# Reading an antibody interface on a bacterial DUF3630 family protein

## The site and its chemical problem

Let's begin with the surface. The target was a bacterial protein of the DUF3630 family, and the site was a mixed one. Aromatic residues (Tyr37, Trp58, Trp73, Tyr75) sat among positive ones (Lys38, Lys54, Arg79, Lys80), with the acids Glu40 and Glu81 in between. A binder therefore had to offer greasy surface and charge side by side, each in the right place.

The binder was an antibody Fv, numbered sequentially along each chain as shown. Binder residues carry the label VH or VL, and the others belong to the target. Nobody made or tested any of these binders: the structures and the binding effects alike are computed predictions.

Target: MGVDHSQSIYLPMSYELVDEVLESWCSAHQLQVSTEYKGEPVRSIQIVGARHSKIQIWVDPVSPAGIVSVHLWDYHSQRKEFSGPVDDLNTLLEEAYQLATKWLDRPKGNR

Starting design, VH then VL: VH: EVQLVESGGGLVQPGGSLRLSCAASGFTSDESSTHWVRQAPGKGLEWVASIDPDDGETSYADSVKGRFTISADTSKNTAYLQMNSLRAEDTAVYYCARFGIGPGAPAGNYLHYWGQGTLVTVSS VL: DIQMTQSPSSLSASVGDRVTITCRASQSIESFLAWYQQKPGKAPKLLIYSASILQSGVPSRFSGSRSGTDFTLTISSLQPEDFATYYCQQPVTVVYTFGQGTKVEIK

The two are predicted to dock like this:
Amino acid sequence: MGVDHSQSIYLPMSYELVDEVLESWCSAHQLQVSTEYKGEPVRSIQIVGARHSKIQIWVDPVSPAGIVSVHLWDYHSQRKEFSGPVDDLNTLLEEAYQLATKWLDRPKGNR
Amino acid sequence: EVQLVESGGGLVQPGGSLRLSCAASGFTSDESSTHWVRQAPGKGLEWVASIDPDDGETSYADSVKGRFTISADTSKNTAYLQMNSLRAEDTAVYYCARFGIGPGAPAGNYLHYWGQGTLVTVSS
Amino acid sequence: DIQMTQSPSSLSASVGDRVTITCRASQSIESFLAWYQQKPGKAPKLLIYSASILQSGVPSRFSGSRSGTDFTLTISSLQPEDFATYYCQQPVTVVYTFGQGTKVEIK
């Protein structure tokens, strides 16, 4: 029913609290999420721009404290982390996406 | 399936030169930076150099600037470390490493793949 | 350049002990930190990425955490196979830097 009043419960890191939001967000942006890489469970989105540039959005498992991190990476030297409570995941994804669209507009030599 | 293989190590006198090779196979269509990391006997890991495959941009540790040159031949999926003016303190096992890249790879430059290392000994 | 200061440089512990290794970055690196394990005669192996996420196949007794620029690797119950040297590494700048390493010895 509820949390035991005698102590806090530590939850393992997982994607369980991420997946519904991520699936809906990806559908809204017509993006695909990868859930496995070389046998490892992942949550990763690749966005390919018109000039063949590409950006990764990567979602970490939710921490025991209920924090999720969304990472943005241009496959080179530019990277950015967006973190917050898992309830804010949609906002974090949207912030990452807006920055990703700016990065996709950069000339290749400025990466 | 993914493999990095170093070669070219050996014994050389101070002031000499060696060229190390890092042959990569089994990587996805995404390119990744190649890094050289060395470890002197009984010492820690020291990053040496990297090359960005997209624009060919190189970076070097201060301890090797002006003496070492990293390069790549993308047609052979091979990176090279040309080591000139070698010193006794360059004695180390030299590893090449790459980060995981591709749909679903971990974000950032985490060195997921390492070769076996090749020993360079600089001794009179 | 970002300096990574790792402590302790070595420690001895018994099987079953809780072991904690720390790494401090000289400036913010967000959660972009990796931990590597290296056994004698072997190449390093990526253990933890993004400060706290276990690489596939890494036992759950390993964990990583962050508080600001301070990062911690914890082994909750040390096993004989955990005898190794551990390195932190930041990948944020073009000049990649490792901590100086922590050698963990089993009593």

The start had no placement on the target that could be trusted, so its contacts were unknown. Each variant was compared with the current lead, meaning the best design up to that point.

## CDR-H1, CDR-H3 and the light-chain loops

The first variant combined p.Ser33Phe in CDR-H1 of VH with p.Val94Ala in CDR-L3 of VL. Given these two changes, the model would expect binding that was improved, and the variant became the current lead. VH Phe33 touched Tyr75 only lightly, and VL Ala94 held no lasting contact. A larger aromatic side chain may have suited the aromatic target surface, but the pair was never separated.

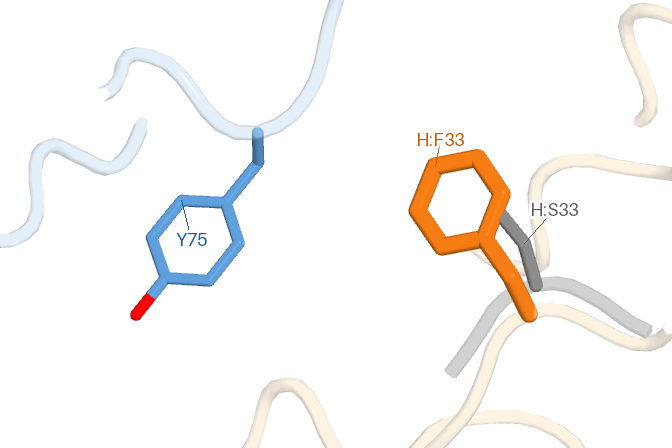
VH p.Ser33Phe, with the old binder laid onto the new pose: old side chain in gray, new one in orange, and target residue Tyr75 in blue. Throughout, dashed lines are the polar contacts of just the one model drawn; the description keeps to bonds found in a majority of the models.

The second variant carried p.Ile101His in CDR-H3 of VH and p.Pro91Phe in CDR-L3 of VL. Its predicted binding outperformed the current lead, so both changes were kept. VH Ile101 had lain against Tyr75, with a backbone hydrogen bond to Gln46. His101 stayed on Tyr75 and hydrogen-bonded to Lys54 instead, perhaps because a polar ring could serve both neighbors. VL residue 91 kept its backbone hydrogen bond to Arg79. Elsewhere, VH Phe33 now rested on Trp73 and Tyr75, and VH Glu31 on Tyr37, while VH Asp52 lost a hydrogen bond to His76.

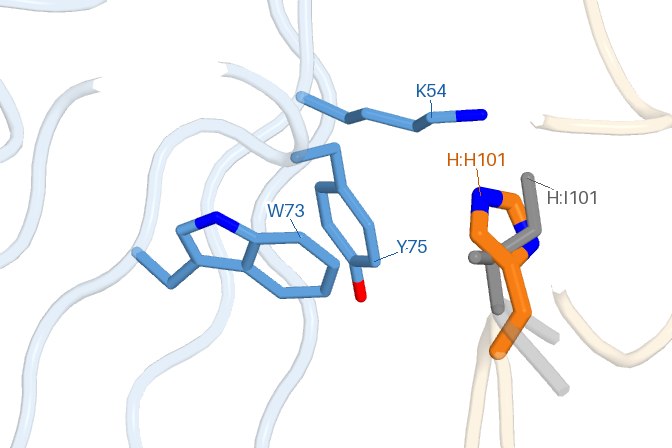
VH p.Ile101His, shown with target residues Lys54, Trp73 and Tyr75.

Next came p.Phe33Ile in VH with p.Ser56Gly in CDR-L2 of VL. The predicted consequence for complex formation was a loss, and the current lead stood. VH Phe33 had been lying on Trp73 and Tyr75, whereas Ile33 only grazed them. VL Ser56 had hydrogen-bonded to Glu40, and glycine, with no side chain to offer, made only slight contact there. Either loss could have contributed. New backbone hydrogen bonds from VH His101 to Gln46 and Tyr75 did not make up the difference.

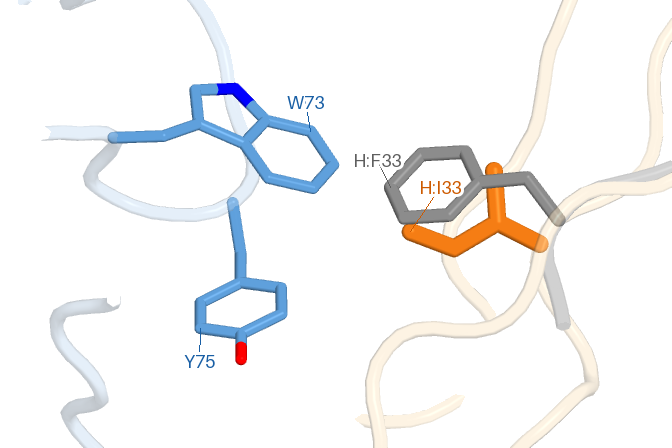
VH p.Phe33Ile, shown with target residues Trp73 and Tyr75.

## CDR-L1 and the strand it faces

The following variant paired p.Gly102Thr in CDR-H3 of VH with p.Phe32Leu in CDR-L1 of VL. As far as predicted binding went, the pair was detrimental, and neither change was carried forward. VL Phe32 had covered Trp58, His71, Arg79, Lys80 and Glu81; Leu32 only brushed His71 and Arg79. The likely reason is the loss of a broad aromatic face. VH residue 102 made only minor contact before and after. The salt bridge from VL Arg66 to Glu81 also disappeared, despite new VH contacts with His76, Trp73 and Trp58.

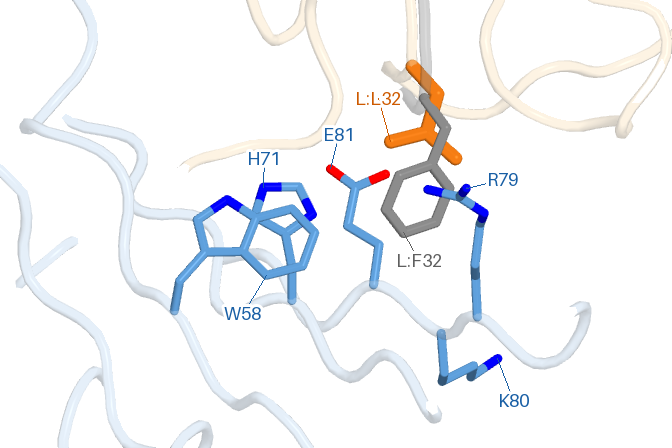
VL p.Phe32Leu, shown with target residues Trp58, His71, Arg79, Lys80 and Glu81.

Two VL changes came together next: p.Glu30Asp in CDR-L1 and p.Phe91Gln in CDR-L3. The interaction was predicted to lose strength against the current lead, which was retained. VL Glu30 had formed a salt bridge with Lys80 and a hydrogen bond to the backbone of Glu81. Asp30 lost both, yet remained beside Glu81, a residue of its own charge. The shorter acid probably could not reach as well. Gln91 preserved the backbone hydrogen bond to Arg79, so that contact offered no explanation.

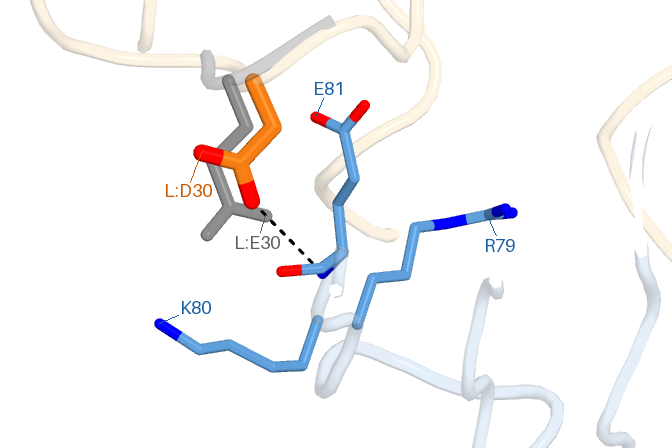
VL p.Glu30Asp, shown with target residues Arg79, Lys80 and Glu81.

## CDR-H1 and the tip of CDR-H3

We came back to VH position 33 with p.Phe33Ser, accompanied by p.Phe91Leu in VL. Given that pair, the model would expect binding that was diminished, and the lead did not change. Small, polar Ser33 held no lasting contact where Phe33 had covered Trp73 and Tyr75, which plausibly cost nonpolar contact. VL Leu91 kept the backbone hydrogen bond to Arg79. VH Glu57 also came away from His76.

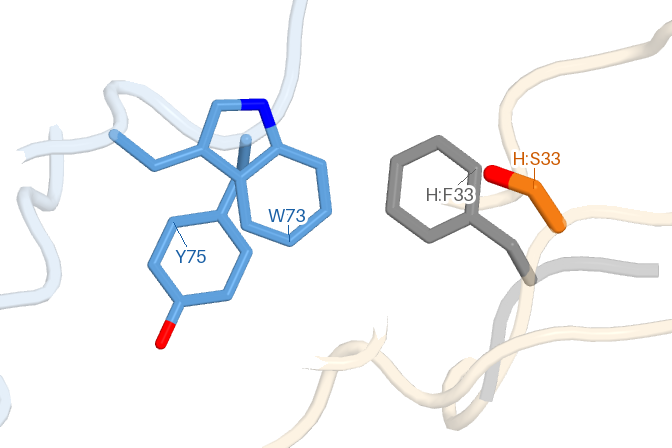
VH p.Phe33Ser, shown with target residues Trp73 and Tyr75.

Then a single change, p.Pro106Thr in CDR-H3 of VH. This variant's predicted binding outperformed the current lead, and Thr106 was carried forward. Both proline and threonine lay against Tyr37, so the listed contacts did not explain the gain. Because the change stood alone, though, the predicted benefit belonged to it.

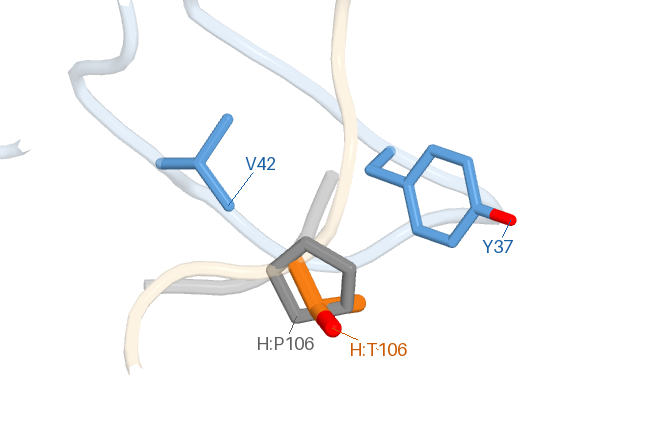
VH p.Pro106Thr, shown with target residues Tyr37 and Val42.

Two CDR-H1 changes in VH followed, p.Gly26Ser and p.Phe33Leu. The predicted consequence for complex formation was a large loss, so the current lead was kept. Gly26 had given a backbone hydrogen bond to Lys38, and Ser26 merely touched that lysine. Leu33 stayed on Trp73 but left Tyr75, perhaps because it lacked the flat breadth of phenylalanine. VL Phe32 and Ala94 also lost contacts, with Trp58 and Ser77 respectively.

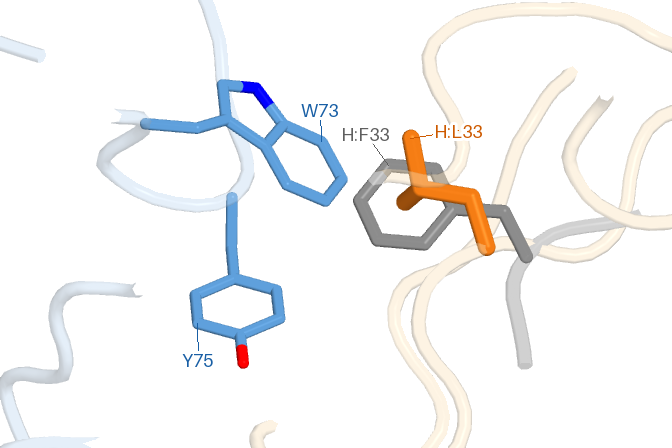
VH p.Phe33Leu, shown with target residues Trp73 and Tyr75.

VH position 33 changed again, this time as p.Phe33Gly together with p.Gly104Ser in CDR-H3. As far as predicted binding went, this was strongly detrimental, and both changes were dropped. Gly33 had no side chain with which to cover Trp73 and Tyr75, a likely part of the cost. At position 104, a backbone hydrogen bond to Ser34 gave way to light touches on several residues. VH Asp52 exchanged its salt bridge with Lys54 for a hydrogen bond to His76.

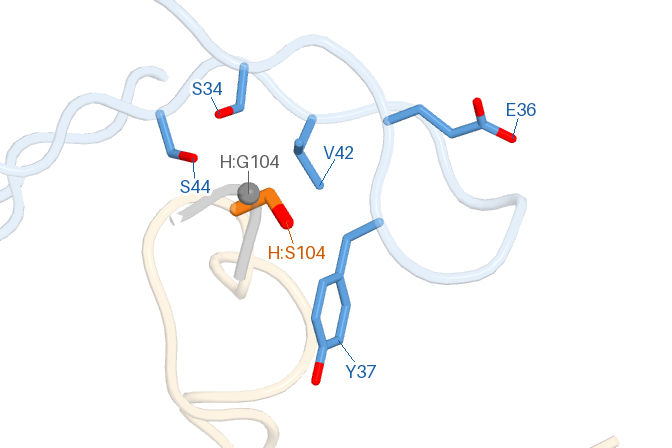
VH p.Gly104Ser, shown with target residues Ser34, Glu36, Tyr37, Val42 and Ser44.

## The VH–VL seam and the charged rim

The next variant joined p.His112Tyr in CDR-H3 of VH to p.Phe32Val in CDR-L1 of VL. The interaction was predicted to lose much of its strength against the current lead, which again stood. VL Val32 rested only on Arg79, whereas Phe32 had spread over five target residues; its smaller size probably left much of that patch uncovered. VH residue 112 made only faint contact with Glu40 in either form.

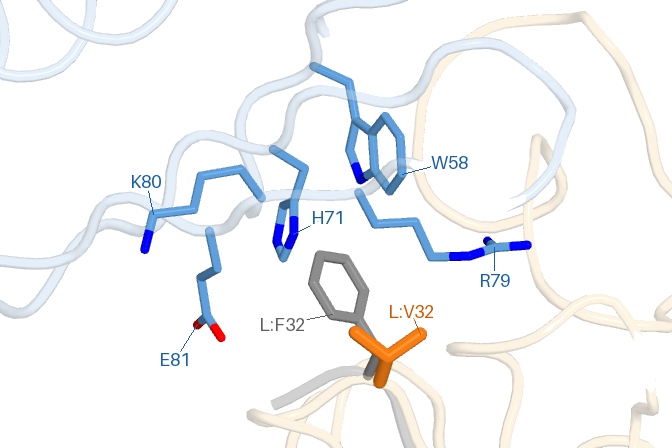
VL p.Phe32Val, shown with target residues Trp58, His71, Arg79, Lys80 and Glu81.

VL position 91 was then changed by itself, as p.Phe91Asp. Given this change, the model would expect binding that was greatly diminished, and Phe91 remained. Its backbone hydrogen bond to Arg79 could no longer be placed with confidence. An acid near an arginine might look attractive on paper, so simple charge pairing did not account for the result.

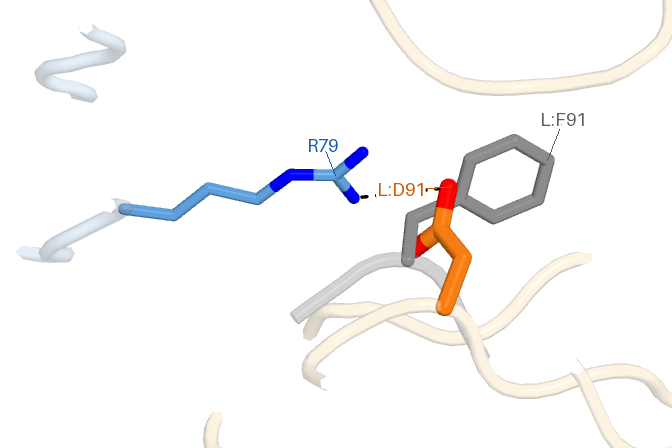
VL p.Phe91Asp, shown with target residue Arg79.

After that came two VH changes, p.Glu31Leu in CDR-H1 and p.Gly104Asp in CDR-H3. This variant's predicted binding fell far short of the current lead, and neither change was kept. Glu31 had hydrogen-bonded to Tyr37 and formed a salt bridge with Lys38; Leu31 held nothing steadily. Losing the negative charge opposite a lysine is a reasonable suspect. Yet Asp104 also lost the backbone hydrogen bond to Ser34, so the blame could not be divided.

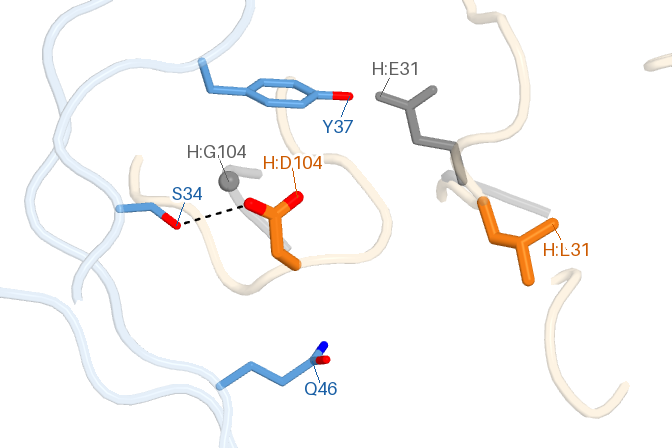
VH p.Gly104Asp and p.Glu31Leu, with the old binder laid onto the new pose, shown with target residues Ser34, Tyr37 and Gln46.

## The heavy-chain loops and CDR-L2

Here two more VH changes arrived together: p.Phe27Gln in CDR-H1 and p.His101Ser in CDR-H3. The predicted consequence for complex formation was a loss, so the lead was unchanged. Phe27 had lain along Lys38, while Gln27 made a backbone hydrogen bond to it. His101 had no lasting contact in the current lead, and Ser101 actually gained contact with Tyr75, including a backbone hydrogen bond. Reduced nonpolar cover at position 27 may have mattered, but the contacts did not settle it.

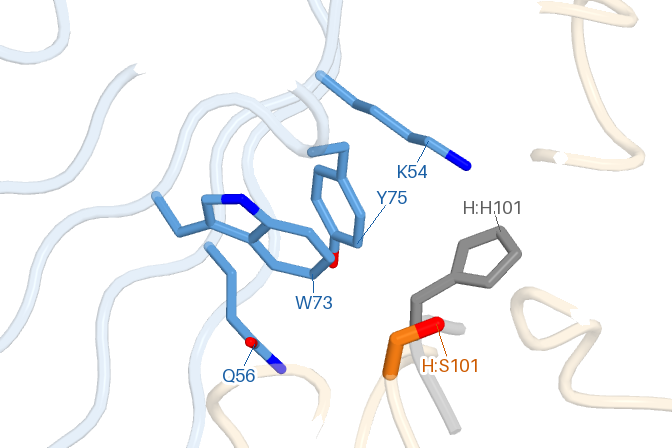
VH p.His101Ser, shown with target residues Lys54, Gln56, Trp73 and Tyr75.

The next pair was p.Ala105Arg in CDR-H3 of VH and p.Gln55Tyr in CDR-L2 of VL. As far as predicted binding went, it was beneficial, and both changes entered the current lead. VL Tyr55 lay against Glu40, which Gln55 had scarcely met; the bigger side chain may have helped. VH Arg105 was harder to read: it gave up a backbone hydrogen bond to Ser44 and sat near Lys54, a like charge. VL Phe32 also lost its contact with Trp58.

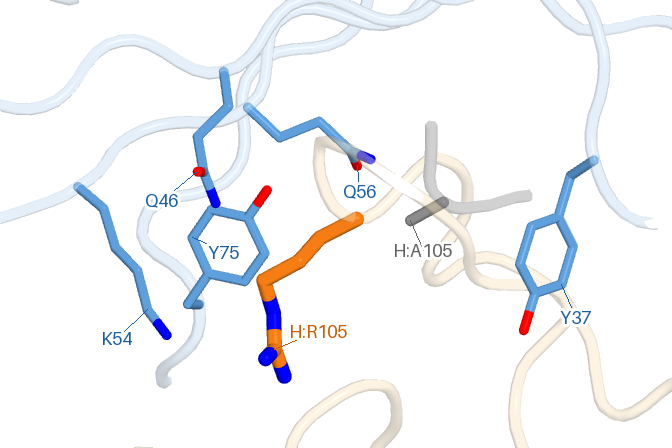
VH p.Ala105Arg, shown with target residues Tyr37, Gln46, Lys54, Gln56 and Tyr75.

Two VH changes followed, p.Asp55Glu in CDR-H2 and p.Gly102Pro in CDR-H3. The interaction was predicted to lose a great deal of strength against the current lead, and both were set aside. Glu55 kept the salt bridge with Lys108 and even lay against Lys54, while Pro102 gained contact with Gln56. These local gains did not explain the drop. One visible cost was that VH Phe33 came off Tyr75.

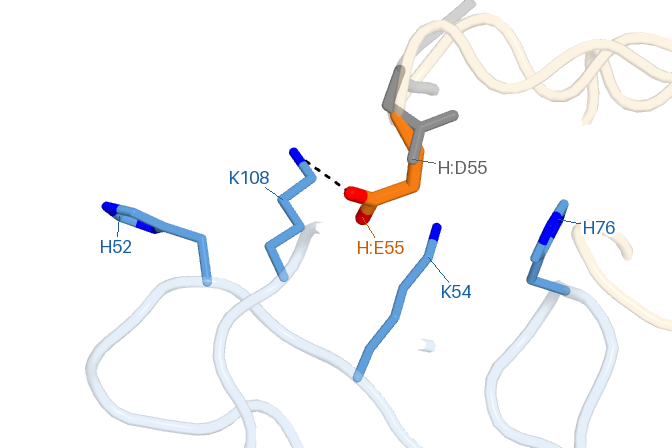
VH p.Asp55Glu, shown with target residues His52, Lys54, His76 and Lys108.

VH p.Phe33Val then appeared with VL p.Phe91Gln. Given the two, the model would expect binding that was greatly diminished, and the lead held. No trustworthy placement remained for either new residue. Valine's smaller, non-aromatic side chain may have been a poor substitute against Trp73 and Tyr75, though the pair was not separated.

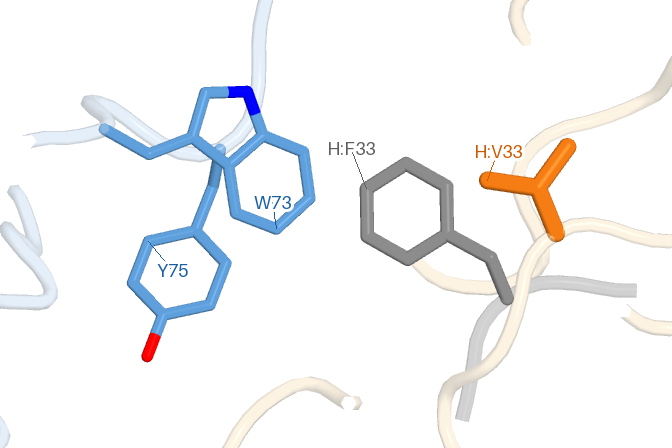
VH p.Phe33Val, shown with target residues Trp73 and Tyr75.

Last came p.His112Asn, alone in CDR-H3 of VH. Its predicted binding underperformed the current lead, so His112 stayed. Neither side chain held a lasting target contact, and VL Phe91 even gained one with Arg79. The contacts left this loss unexplained.

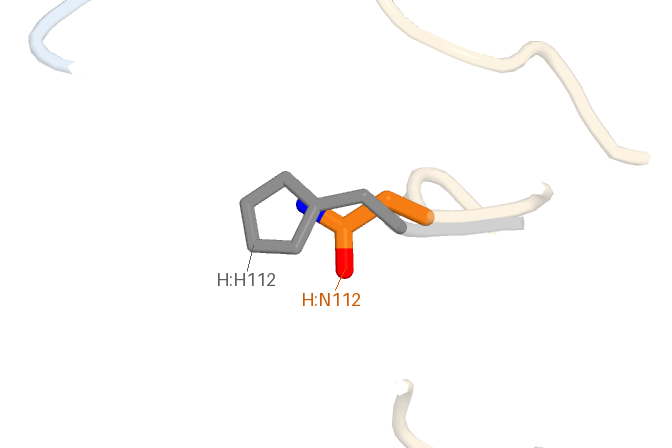
VH p.His112Asn, with no target residue close enough to be drawn.

## The whole interface, and what this target wants

The overall best was therefore the lead set by VH Arg105 and VL Tyr55, which also carried VH Phe33, His101 and Thr106 and VL Phe91 and Ala94. It was predicted to be far better than the start, with a confidently placed interface.

Final design, VH then VL: VH: EVQLVESGGGLVQPGGSLRLSCAASGFTSDESFTHWVRQAPGKGLEWVASIDPDDGETSYADSVKGRFTISADTSKNTAYLQMNSLRAEDTAVYYCARFGHGPGRTAGNYLHYWGQGTLVTVSS VL: DIQMTQSPSSLSASVGDRVTITCRASQSIESFLAWYQQKPGKAPKLLIYSASILYSGVPSRFSGSRSGTDFTLTISSLQPEDFATYYCQQFVTAVYTFGQGTKVEIK

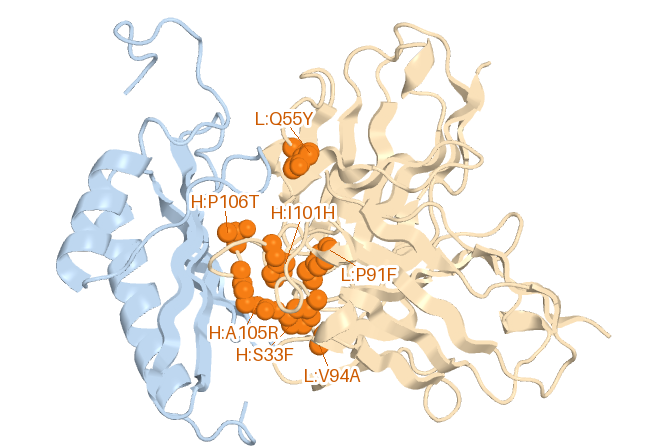
The whole final complex, with the target in pale blue, the binder in pale orange, and the side chains that differ from the start as orange spheres.

What, then, did the predictions favor? First, a broad aromatic side chain at VH 33, over Trp73 and Tyr75. Isoleucine, serine, leucine, glycine and valine all accompanied losses there, though always beside a second change. VL 32 told a similar story: phenylalanine covered the Arg79 to Glu81 strand, and leucine and valine came with losses, again in pairs.

Second, they favored acids facing the lysines: VH Glu31 toward Lys38, VH Asp52 and Asp54 toward Lys54, VH Asp55 toward Lys108, and VL Glu30 toward Lys80. Length may matter at VL 30, where aspartate lost the salt bridge, but that test was also paired. Nearby, VL Arg66 answered the acid Glu81.

Third, they favored keeping VL Phe91. Aspartate alone was predicted to be far worse, while glutamine and leucine appeared only in losing pairs. Threonine at VH 106 and histidine at VH 112 each had support from a single change, without a clear contact to explain it. VH glycines 26, 102 and 104 were best left alone, with the caution that each was tested only in company.

The predictions thus advise against trimming the aromatics at VH 33 and VL 32, removing the acid at VH 31, or placing one at VL 91. VL Tyr55 against Glu40 looked promising, but it shared its gain with VH Arg105, and only separate tests could say which one earned it.